# Changing a minibinder against a DUF4913 protein

The target was a DUF4913 domain-containing protein from Actinomycetes.

Target sequence, possibly one domain of the protein: MDSPALNTEEYDAVQAAVTAVAPTWAGGQRVTLNALFDRWKGITGEVEEGYSWCAPELSNDIWCRGVLAKIWPMLPARVQEIRRPELDGIDERYRRATIPWPGHAEDDAEWWIWRVPRRLEVEASEQRGEGWPPGWEMMPFPRPDSVEVIS

Starting minibinder: NKEERLEKFKEFFEKFYKETNVEDLKELLEELKEFIEEFGFNFEDSPPLQGFVKELEKKIEEEKEKEKKKKK

The two are predicted to dock like this:
Amino acid sequence: MDSPALNTEEYDAVQAAVTAVAPTWAGGQRVTLNALFDRWKGITGEVEEGYSWCAPELSNDIWCRGVLAKIWPMLPARVQEIRRPELDGIDERYRRATIPWPGHAEDDAEWWIWRVPRRLEVEASEQRGEGWPPGWEMMPFPRPDSVEVIS
Amino acid sequence: NKEERLEKFKEFFEKFYKETNVEDLKELLEELKEFIEEFGFNFEDSPPLQGFVKELEKKIEEEKEKEKKKKK
Repeated sequence: MDSPALNTEEYDAVQAAVTAVAPTWAGGQRVTLNALFDRWKGITGEVEEGYSWCAPELSNDIWCRGVLAKIWPMLPARVQEIRRPELDGIDERYRRATIPWPGHAEDDAEWWIWRVPRRLEVEASEQRGEGWPPGWEMMPFPRPDSVEVIS
Repeated sequence: NKEERLEKFKEFFEKFYKETNVEDLKELLEELKEFIEEFGFNFEDSPPLQGFVKELEKKIEEEKEKEKKKKK
């Protein structure tokens, strides 16, 4: 269990911050700090193994990281200290599992939205030409030099 | 669910590659925008969605120019 014990005031402050930015998931369930971390860790693991969805879906999958960034300065200082090592660890995994989209700086405030998975999982019949899967191939940005397409 | 979204995106990409009729492309663009809004995609933080919309808009303009040249 990575969640430290928070007092009531800290717990309420955390939930208030999350609710102010992202009150519910698309399905209507309430968003929590732990769920955001779980989602960020989960999508990072999926990307490490080979991402099998279209590029727009990845943007949805990593939305949780954007919420984490928005709420971070609103969190009590002790919560930041407790959770920062876990956040940094997941962030490092994501950076290693991805490559930067050409033309975007590594130090952008929203650096995660400009990353392409190193490994894309797709059925061979769904590739178009010799390039990437369709949902990645048609992106208007310059392509990275290499991405491993697995099937 | 993700499977339904994947299949829907594949349909959008397939139509984008094949379609050259301006009115059908405009309809596809409107359908894409409705899909984005209905399923709560974060368009503002999605370079792929922003790019797809821009490419579809660009194709509409290119096909409009082709229609103008054929009529003249």

All the structures and binding effects that follow were predicted by computation, and none was measured.

## Around the target's Pro56 and Ser59

The first candidate changed the binder's serine 46 to aspartate, and predicted affinity fell sharply. Ser46, in the loop before helix 3, had made a hydrogen bond to the target's Ser59. With aspartate there, the binder could not be placed on the target with any confidence, so we had no new contacts to inspect. Perhaps the spot needed a small, neutral hydroxyl and could not accommodate a charge. The starting design remained the incumbent, the design to beat.

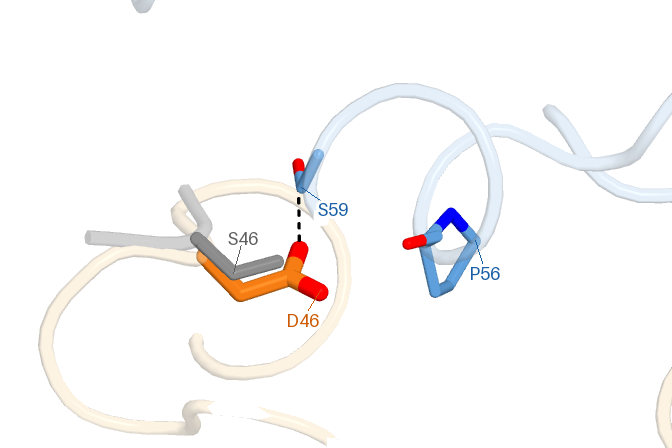
Serine 46 to aspartate near the target's Pro56 and Ser59, with the old side chain gray, the new one orange and target residues blue. These views use one predicted model apiece and draw its polar contacts as dashes; the text goes by what most predictions agree on, which may be fewer bonds.

Changing proline 48 to valine, early in the binder's helix 3, gave a poorer predicted binder. The proline had rested against the target's Ala55, Pro56 and Met139. Valine kept Ala55 and Met139 and reached Phe141, but let go of Pro56. Both side chains are small and nonpolar, so the difference probably lay in the shape and stiffness of the proline ring. We kept the incumbent.

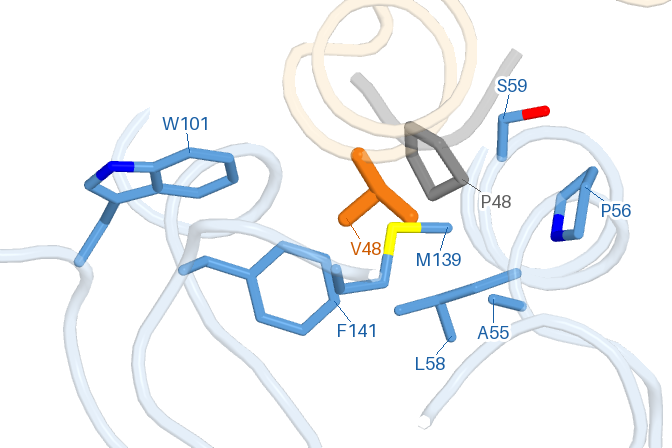
Valine replacing proline 48, with the target's Ala55, Pro56, Met139 and Phe141.

At the same position, proline 48 to glutamate was predicted to destabilize the complex. Glutamate still touched the target's Ala55 and formed a hydrogen bond to Ser59, but it lost Pro56 and Met139. A polar bond was apparently poor compensation for a compact ring seated among nonpolar neighbors, and the proline stayed.

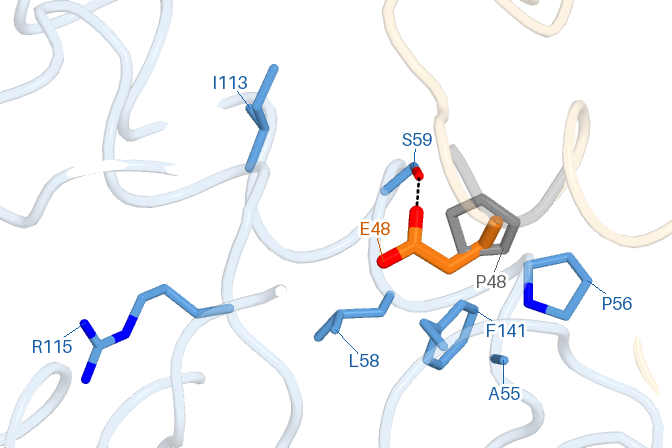
Glutamate replacing proline 48, near the target's Ala55, Pro56 and Ser59.

## The margins of the interface

When glutamate 3 was changed to methionine, predicted affinity stayed about level. This residue in the binder's helix 1 lay against the target's Trp53 before and after. Either side chain can offer a run of carbon atoms to an aromatic ring, and the greasier one seemed to add nothing. The change was not adopted.

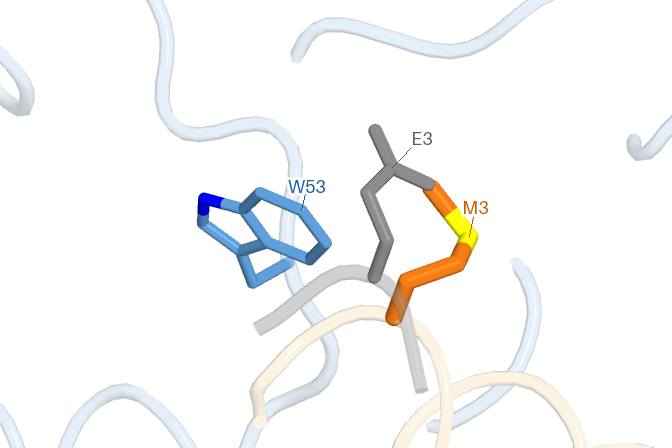
Glutamate 3 to methionine, beside the target's Trp53.

Aspartate 45 to asparagine made no appreciable difference to predicted binding. In the binder's loop, Asp45 had sat close to the target's Glu110, one negative charge near another. Asparagine removed that pairing but only grazed Ser59, Glu110 and Ile113 on the target. The repulsion may have been mild, as it often is where water screens the charges. The incumbent stood.

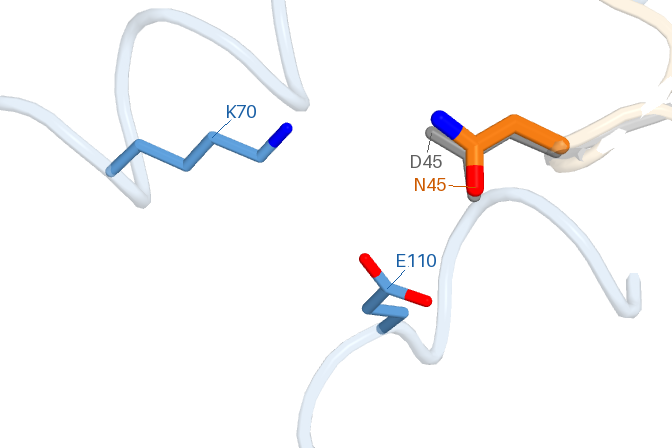
Aspartate 45 to asparagine, with the target's Lys70 and Glu110.

The candidate with glutamate 19 changed to leucine was a better predicted binder. Neither residue, in the loop after the binder's helix 1, made lasting contact with the target, so no direct interaction explained the gain. Elsewhere, the binder's Pro48 picked up the target's Trp101 and Met138. Leucine may have altered how the binder settled, though that was only an inference. This candidate became the incumbent.

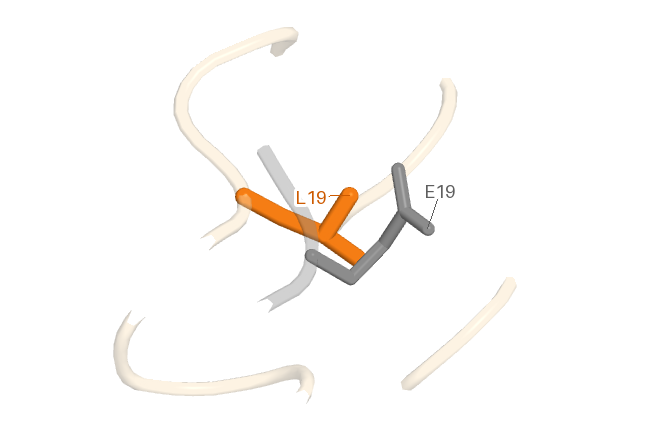
Glutamate 19 to leucine, with no target residue near enough to be drawn.

## The faces of helices 1 and 3

Next came a pair, phenylalanine 13 to serine and proline 47 to methionine, and together they were predicted to destabilize the complex severely. Phe13, in the binder's helix 1, had covered the target's Glu137 and Met138. Serine touched Glu137 and hydrogen-bonded to it, but no longer reached Met138.

In helix 3, Pro47 had nestled against the target's Trp101, Ile113 and Trp114, and methionine kept the tryptophans without Ile113. Each change gave up nonpolar contact, so we could not divide the blame. Neither was kept.

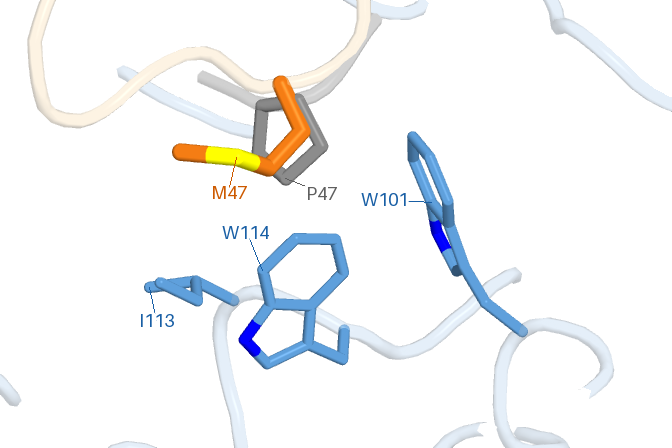
Proline 47 to methionine, among the target's Trp101, Ile113 and Trp114.

With glutamate 55 changed to arginine, predicted affinity rose. The glutamate, farther along the binder's helix 3, had found no regular partner on the target. Arginine reached over and made a hydrogen bond to the backbone of the target's Glu137. Its long side chain ends in hydrogen bond donors, which suit a backbone carbonyl, and a positive charge was probably welcome near an acidic residue. Arg55 joined Leu19 in the new incumbent.

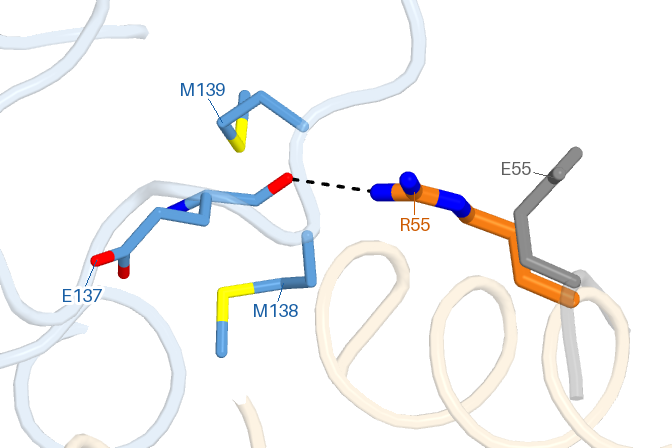
Glutamate 55 to arginine, alongside the target's Glu137, Met138 and Met139.

Lysine 2 to glutamate, combined with phenylalanine 13 to histidine, produced a far poorer predicted binder. The binder's Lys2 had lain on the target's Trp53 and Glu57 and formed a salt bridge with Asp61. Glutamate preserved the packing but brought a negative charge close to both Glu57 and Asp61. At position 13, histidine touched the target's Glu137, as phenylalanine did in the incumbent. The charge reversal was the more obvious suspect, but this pair could not isolate it, and both changes were dropped.

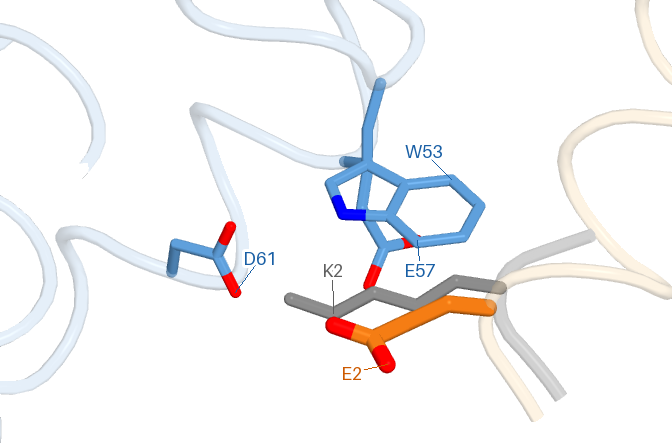
Lysine 2 to glutamate, facing the target's Trp53, Glu57 and Asp61.

Changing arginine 55 to valine sent predicted affinity steeply down. Valine could not make the hydrogen bond to the backbone of the target's Glu137, and merely brushed Met138 and Pro140. Other contacts moved too. The binder's Phe13 left Glu137 for Cys54, Pro134 and Gly135, its Phe41 lost Pro56, and its Asn42 lost a backbone hydrogen bond to Asn60. Taken with the earlier glutamate, this suggested that position 55 needed both reach and a hydrogen bond donor. Arginine stayed.

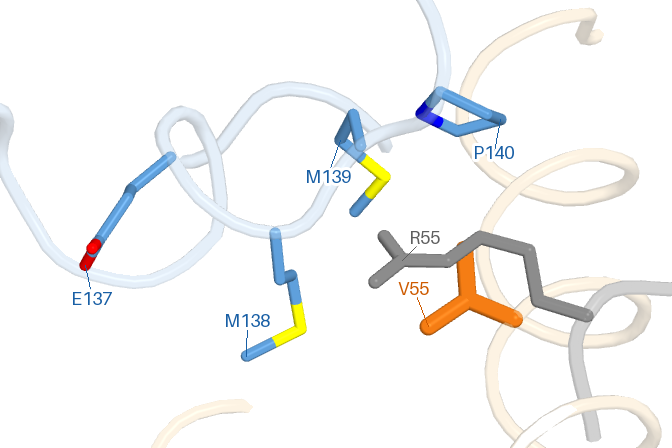
Arginine 55 to valine, near the target's Glu137, Met138 and Pro140.

Two changes in helix 1, glutamate 3 to lysine and arginine 5 to histidine, were together predicted to stabilize the complex. Lys3 maintained the contact with the target's Trp53 and added a salt bridge to Glu123. His5 traded arginine's salt bridge with the target's Glu57 for a hydrogen bond and packing against that same residue. Meanwhile the binder's Phe41 gained contact with Glu57, and its Arg55 added a hydrogen bond to the backbone of Met138.

The new salt bridge was a plausible contributor, since neither glutamate nor methionine could have made it, but the credit belonged to the pair. Both changes passed into the incumbent.

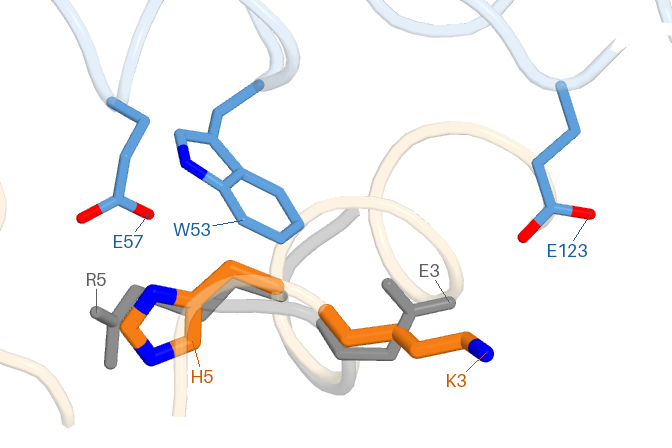
Glutamate 3 to lysine and arginine 5 to histidine, with the target's Trp53, Glu57 and Glu123.

## The binder's loop and the helices on either side

Phenylalanine 41 to glutamate lowered predicted affinity. From the binder's loop, the aromatic ring had spread across the target's Pro56, Glu57 and Asn60, and glutamate held on to Asn60 alone. The neighboring Asn42 lost its hydrogen bonds to the target's Ser59 and Asn60. The binder's Phe39 picked up Pro56 and Glu57, and its Phe9 gained Met138, evidently without making up the difference. A broad, uncharged ring seemed to suit this patch better than an acid, so we retained it.

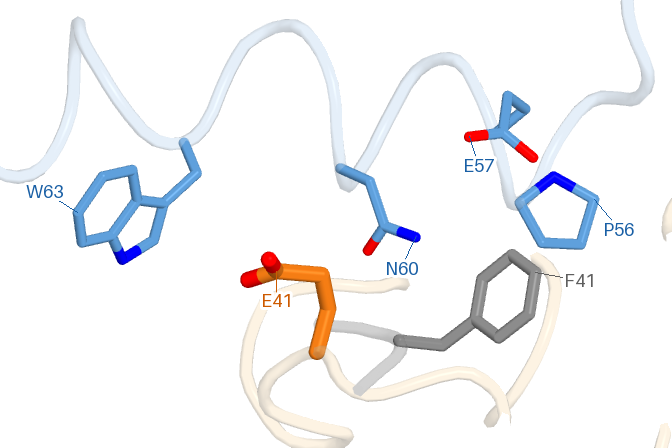
Phenylalanine 41 to glutamate, by the target's Pro56, Glu57 and Asn60.

A much poorer predicted binder came from changing proline 47 to aspartate. Of the proline's partners on the target, only Trp114 remained, with Trp101 and Ile113 lost. The binder's Asn42 also lost its hydrogen bond to the backbone of Ser59 and its packing on Asn60. A carboxylate is costly to strip of water and was probably a poor substitute for a nonpolar ring in this hydrophobic cluster. The incumbent was unchanged.

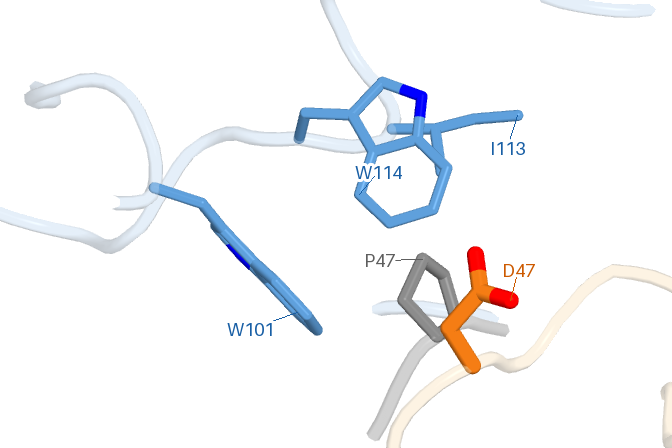
Proline 47 to aspartate, against the target's Trp101, Ile113 and Trp114.

Lysine 2 to tyrosine was predicted to destabilize the complex greatly. Tyrosine still lay against the target's Trp53 and Glu57, but the salt bridge with Asp61 was gone. The binder's Leu6 also came off Cys54, and its Asn42 loosened from Ser59 and Asn60. Tyrosine and the earlier glutamate had both preserved the local packing while removing the positive charge, which suggested that the charge was what mattered here. Lys2 was retained.

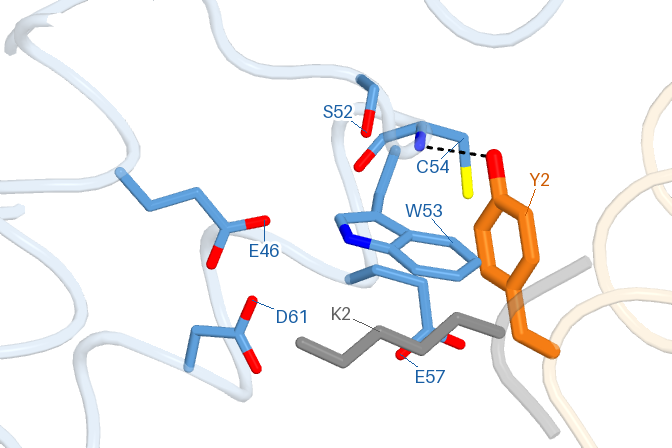
Lysine 2 to tyrosine, with the target's Trp53, Glu57 and Asp61.

For proline 48 to leucine, predicted affinity dropped a long way. Leucine kept the proline's contacts with the target's Ala55, Trp101 and Met139, and even added Phe141, but the whole binder shifted. Its Phe41 lost Pro56 and Glu57, and its Lys10 lost Pro134, while Leu6 and Phe13 gained contacts. The larger side chain may have pushed the binder out of its seat. As with valine and glutamate, nothing seemed to reproduce the fit of the ring, and we kept proline.

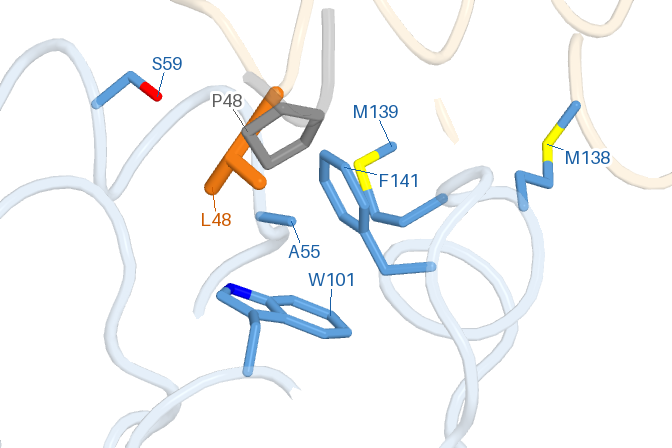
Proline 48 to leucine, among the target's Ala55, Trp101, Met139 and Phe141.

Next door, proline 47 to leucine made a far poorer predicted binder. Leucine touched the target's Trp101, Ile113 and Trp114 just as proline had, so the local contacts did not explain the result. The binder's Asn42 again lost contacts with Ser59 and Asn60. Considering methionine and aspartate as well, being nonpolar was apparently not enough. Proline may have supplied both a close fit and a rigid start to helix 3. The incumbent held.

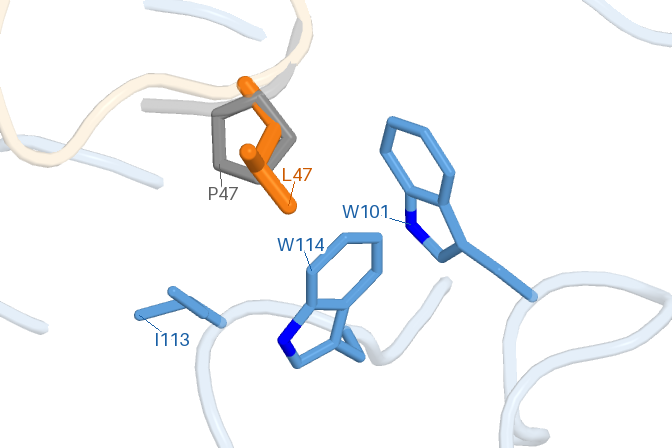
Proline 47 to leucine, beside the target's Trp101, Ile113 and Trp114.

Predicted affinity fell when leucine 49 to isoleucine was paired with phenylalanine 52 to valine. In the binder's helix 3, position 49 still met the target's Pro56, and position 52 still met Met138. The loop rearranged, however: Gly40 gained a backbone hydrogen bond to the target's Asn60, while Phe41 and Asn42 lost their packing on it. Valine covers less surface than phenylalanine, and both new residues branch near the backbone, which helices tend to disfavor. Either change could have been responsible, and neither went forward.

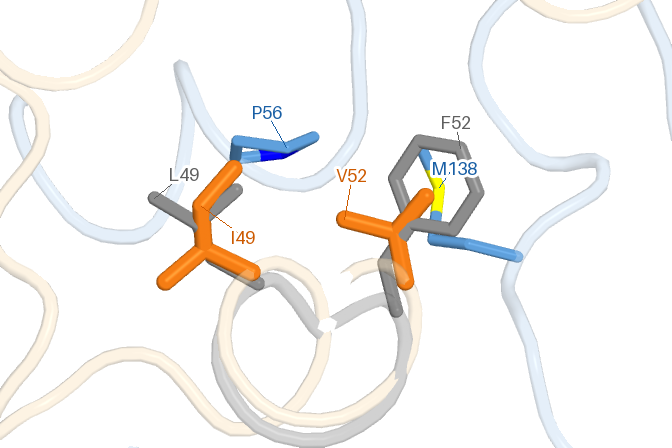
Leucine 49 to isoleucine and phenylalanine 52 to valine, with the target's Pro56 and Met138.

Phenylalanine 9 to tyrosine left predicted affinity essentially where it was. The ring, in the binder's helix 1, stayed on the target's Cys54 and Pro56 and now also touched Met138. There seemed to be room for the hydroxyl but no clear benefit from it, so the incumbent kept phenylalanine.

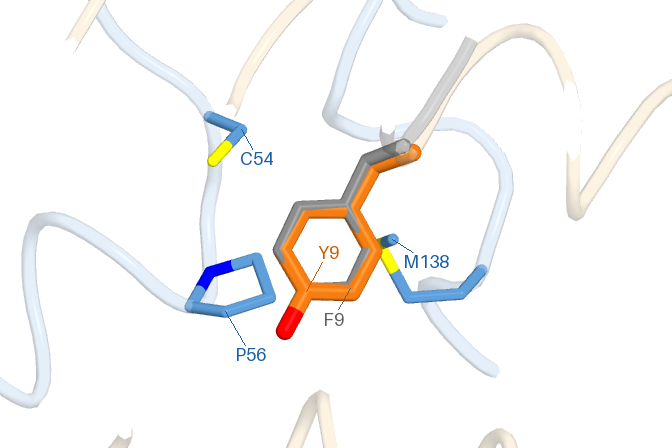
Phenylalanine 9 to tyrosine, near the target's Cys54, Pro56 and Met138.

## What this target wanted from a binder

The best design overall carried glutamate 3 to lysine, arginine 5 to histidine, glutamate 19 to leucine and glutamate 55 to arginine. It was a far better predicted binder than the starting design, and its interface was modelled with confidence.

Final sequence: NKKEHLEKFKEFFEKFYKLTNVEDLKELLEELKEFIEEFGFNFEDSPPLQGFVKRLEKKIEEEKEKEKKKKK

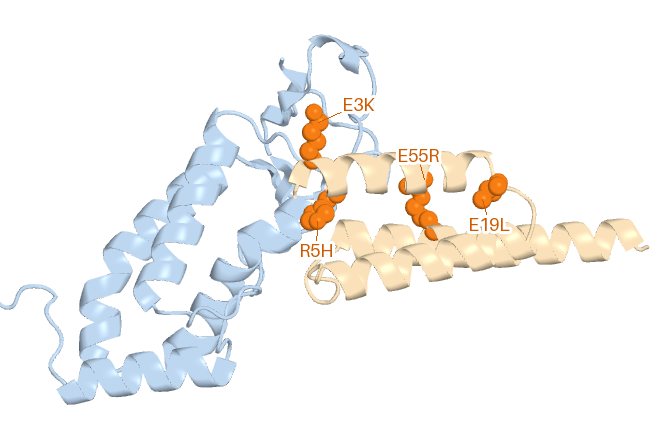
The whole final complex, with the target pale blue, the binder pale orange and side chains that differ from the start as orange spheres.

The predictions favored a compact, rigid center: the binder's Pro47 against the target's Trp101, Ile113 and Trp114, and its Pro48 against Ala55, Trp101 and Met139. Just before them, they favored a small hydroxyl at position 46 for the target's Ser59, and an aromatic ring at 41 across Pro56, Glu57 and Asn60. The binder's Asn42 was never changed, but its hold on Ser59 and Asn60 slipped in many poorer predicted binders. Phe9, Phe13, Leu49 and Phe52 supplied further packing, with tyrosine tolerated at 9 and the others tested only in paired changes.

Around that center, the predictions favored positive charges and hydrogen bond donors. The binder's Lys2 paired with the target's Asp61, and its Arg55 reached the backbone of Glu137 and Met138. Lys3 and His5, supported only as a pair, engaged the target's Glu123 and Glu57. Leucine was preferred at binder position 19, for reasons that remained uncertain.

The predictions argued against acids at binder positions 41, 46, 47 and 48, against removing the positive charge at 2 or 55, and against replacing either proline, even with a nonpolar side chain that touched the same target residues.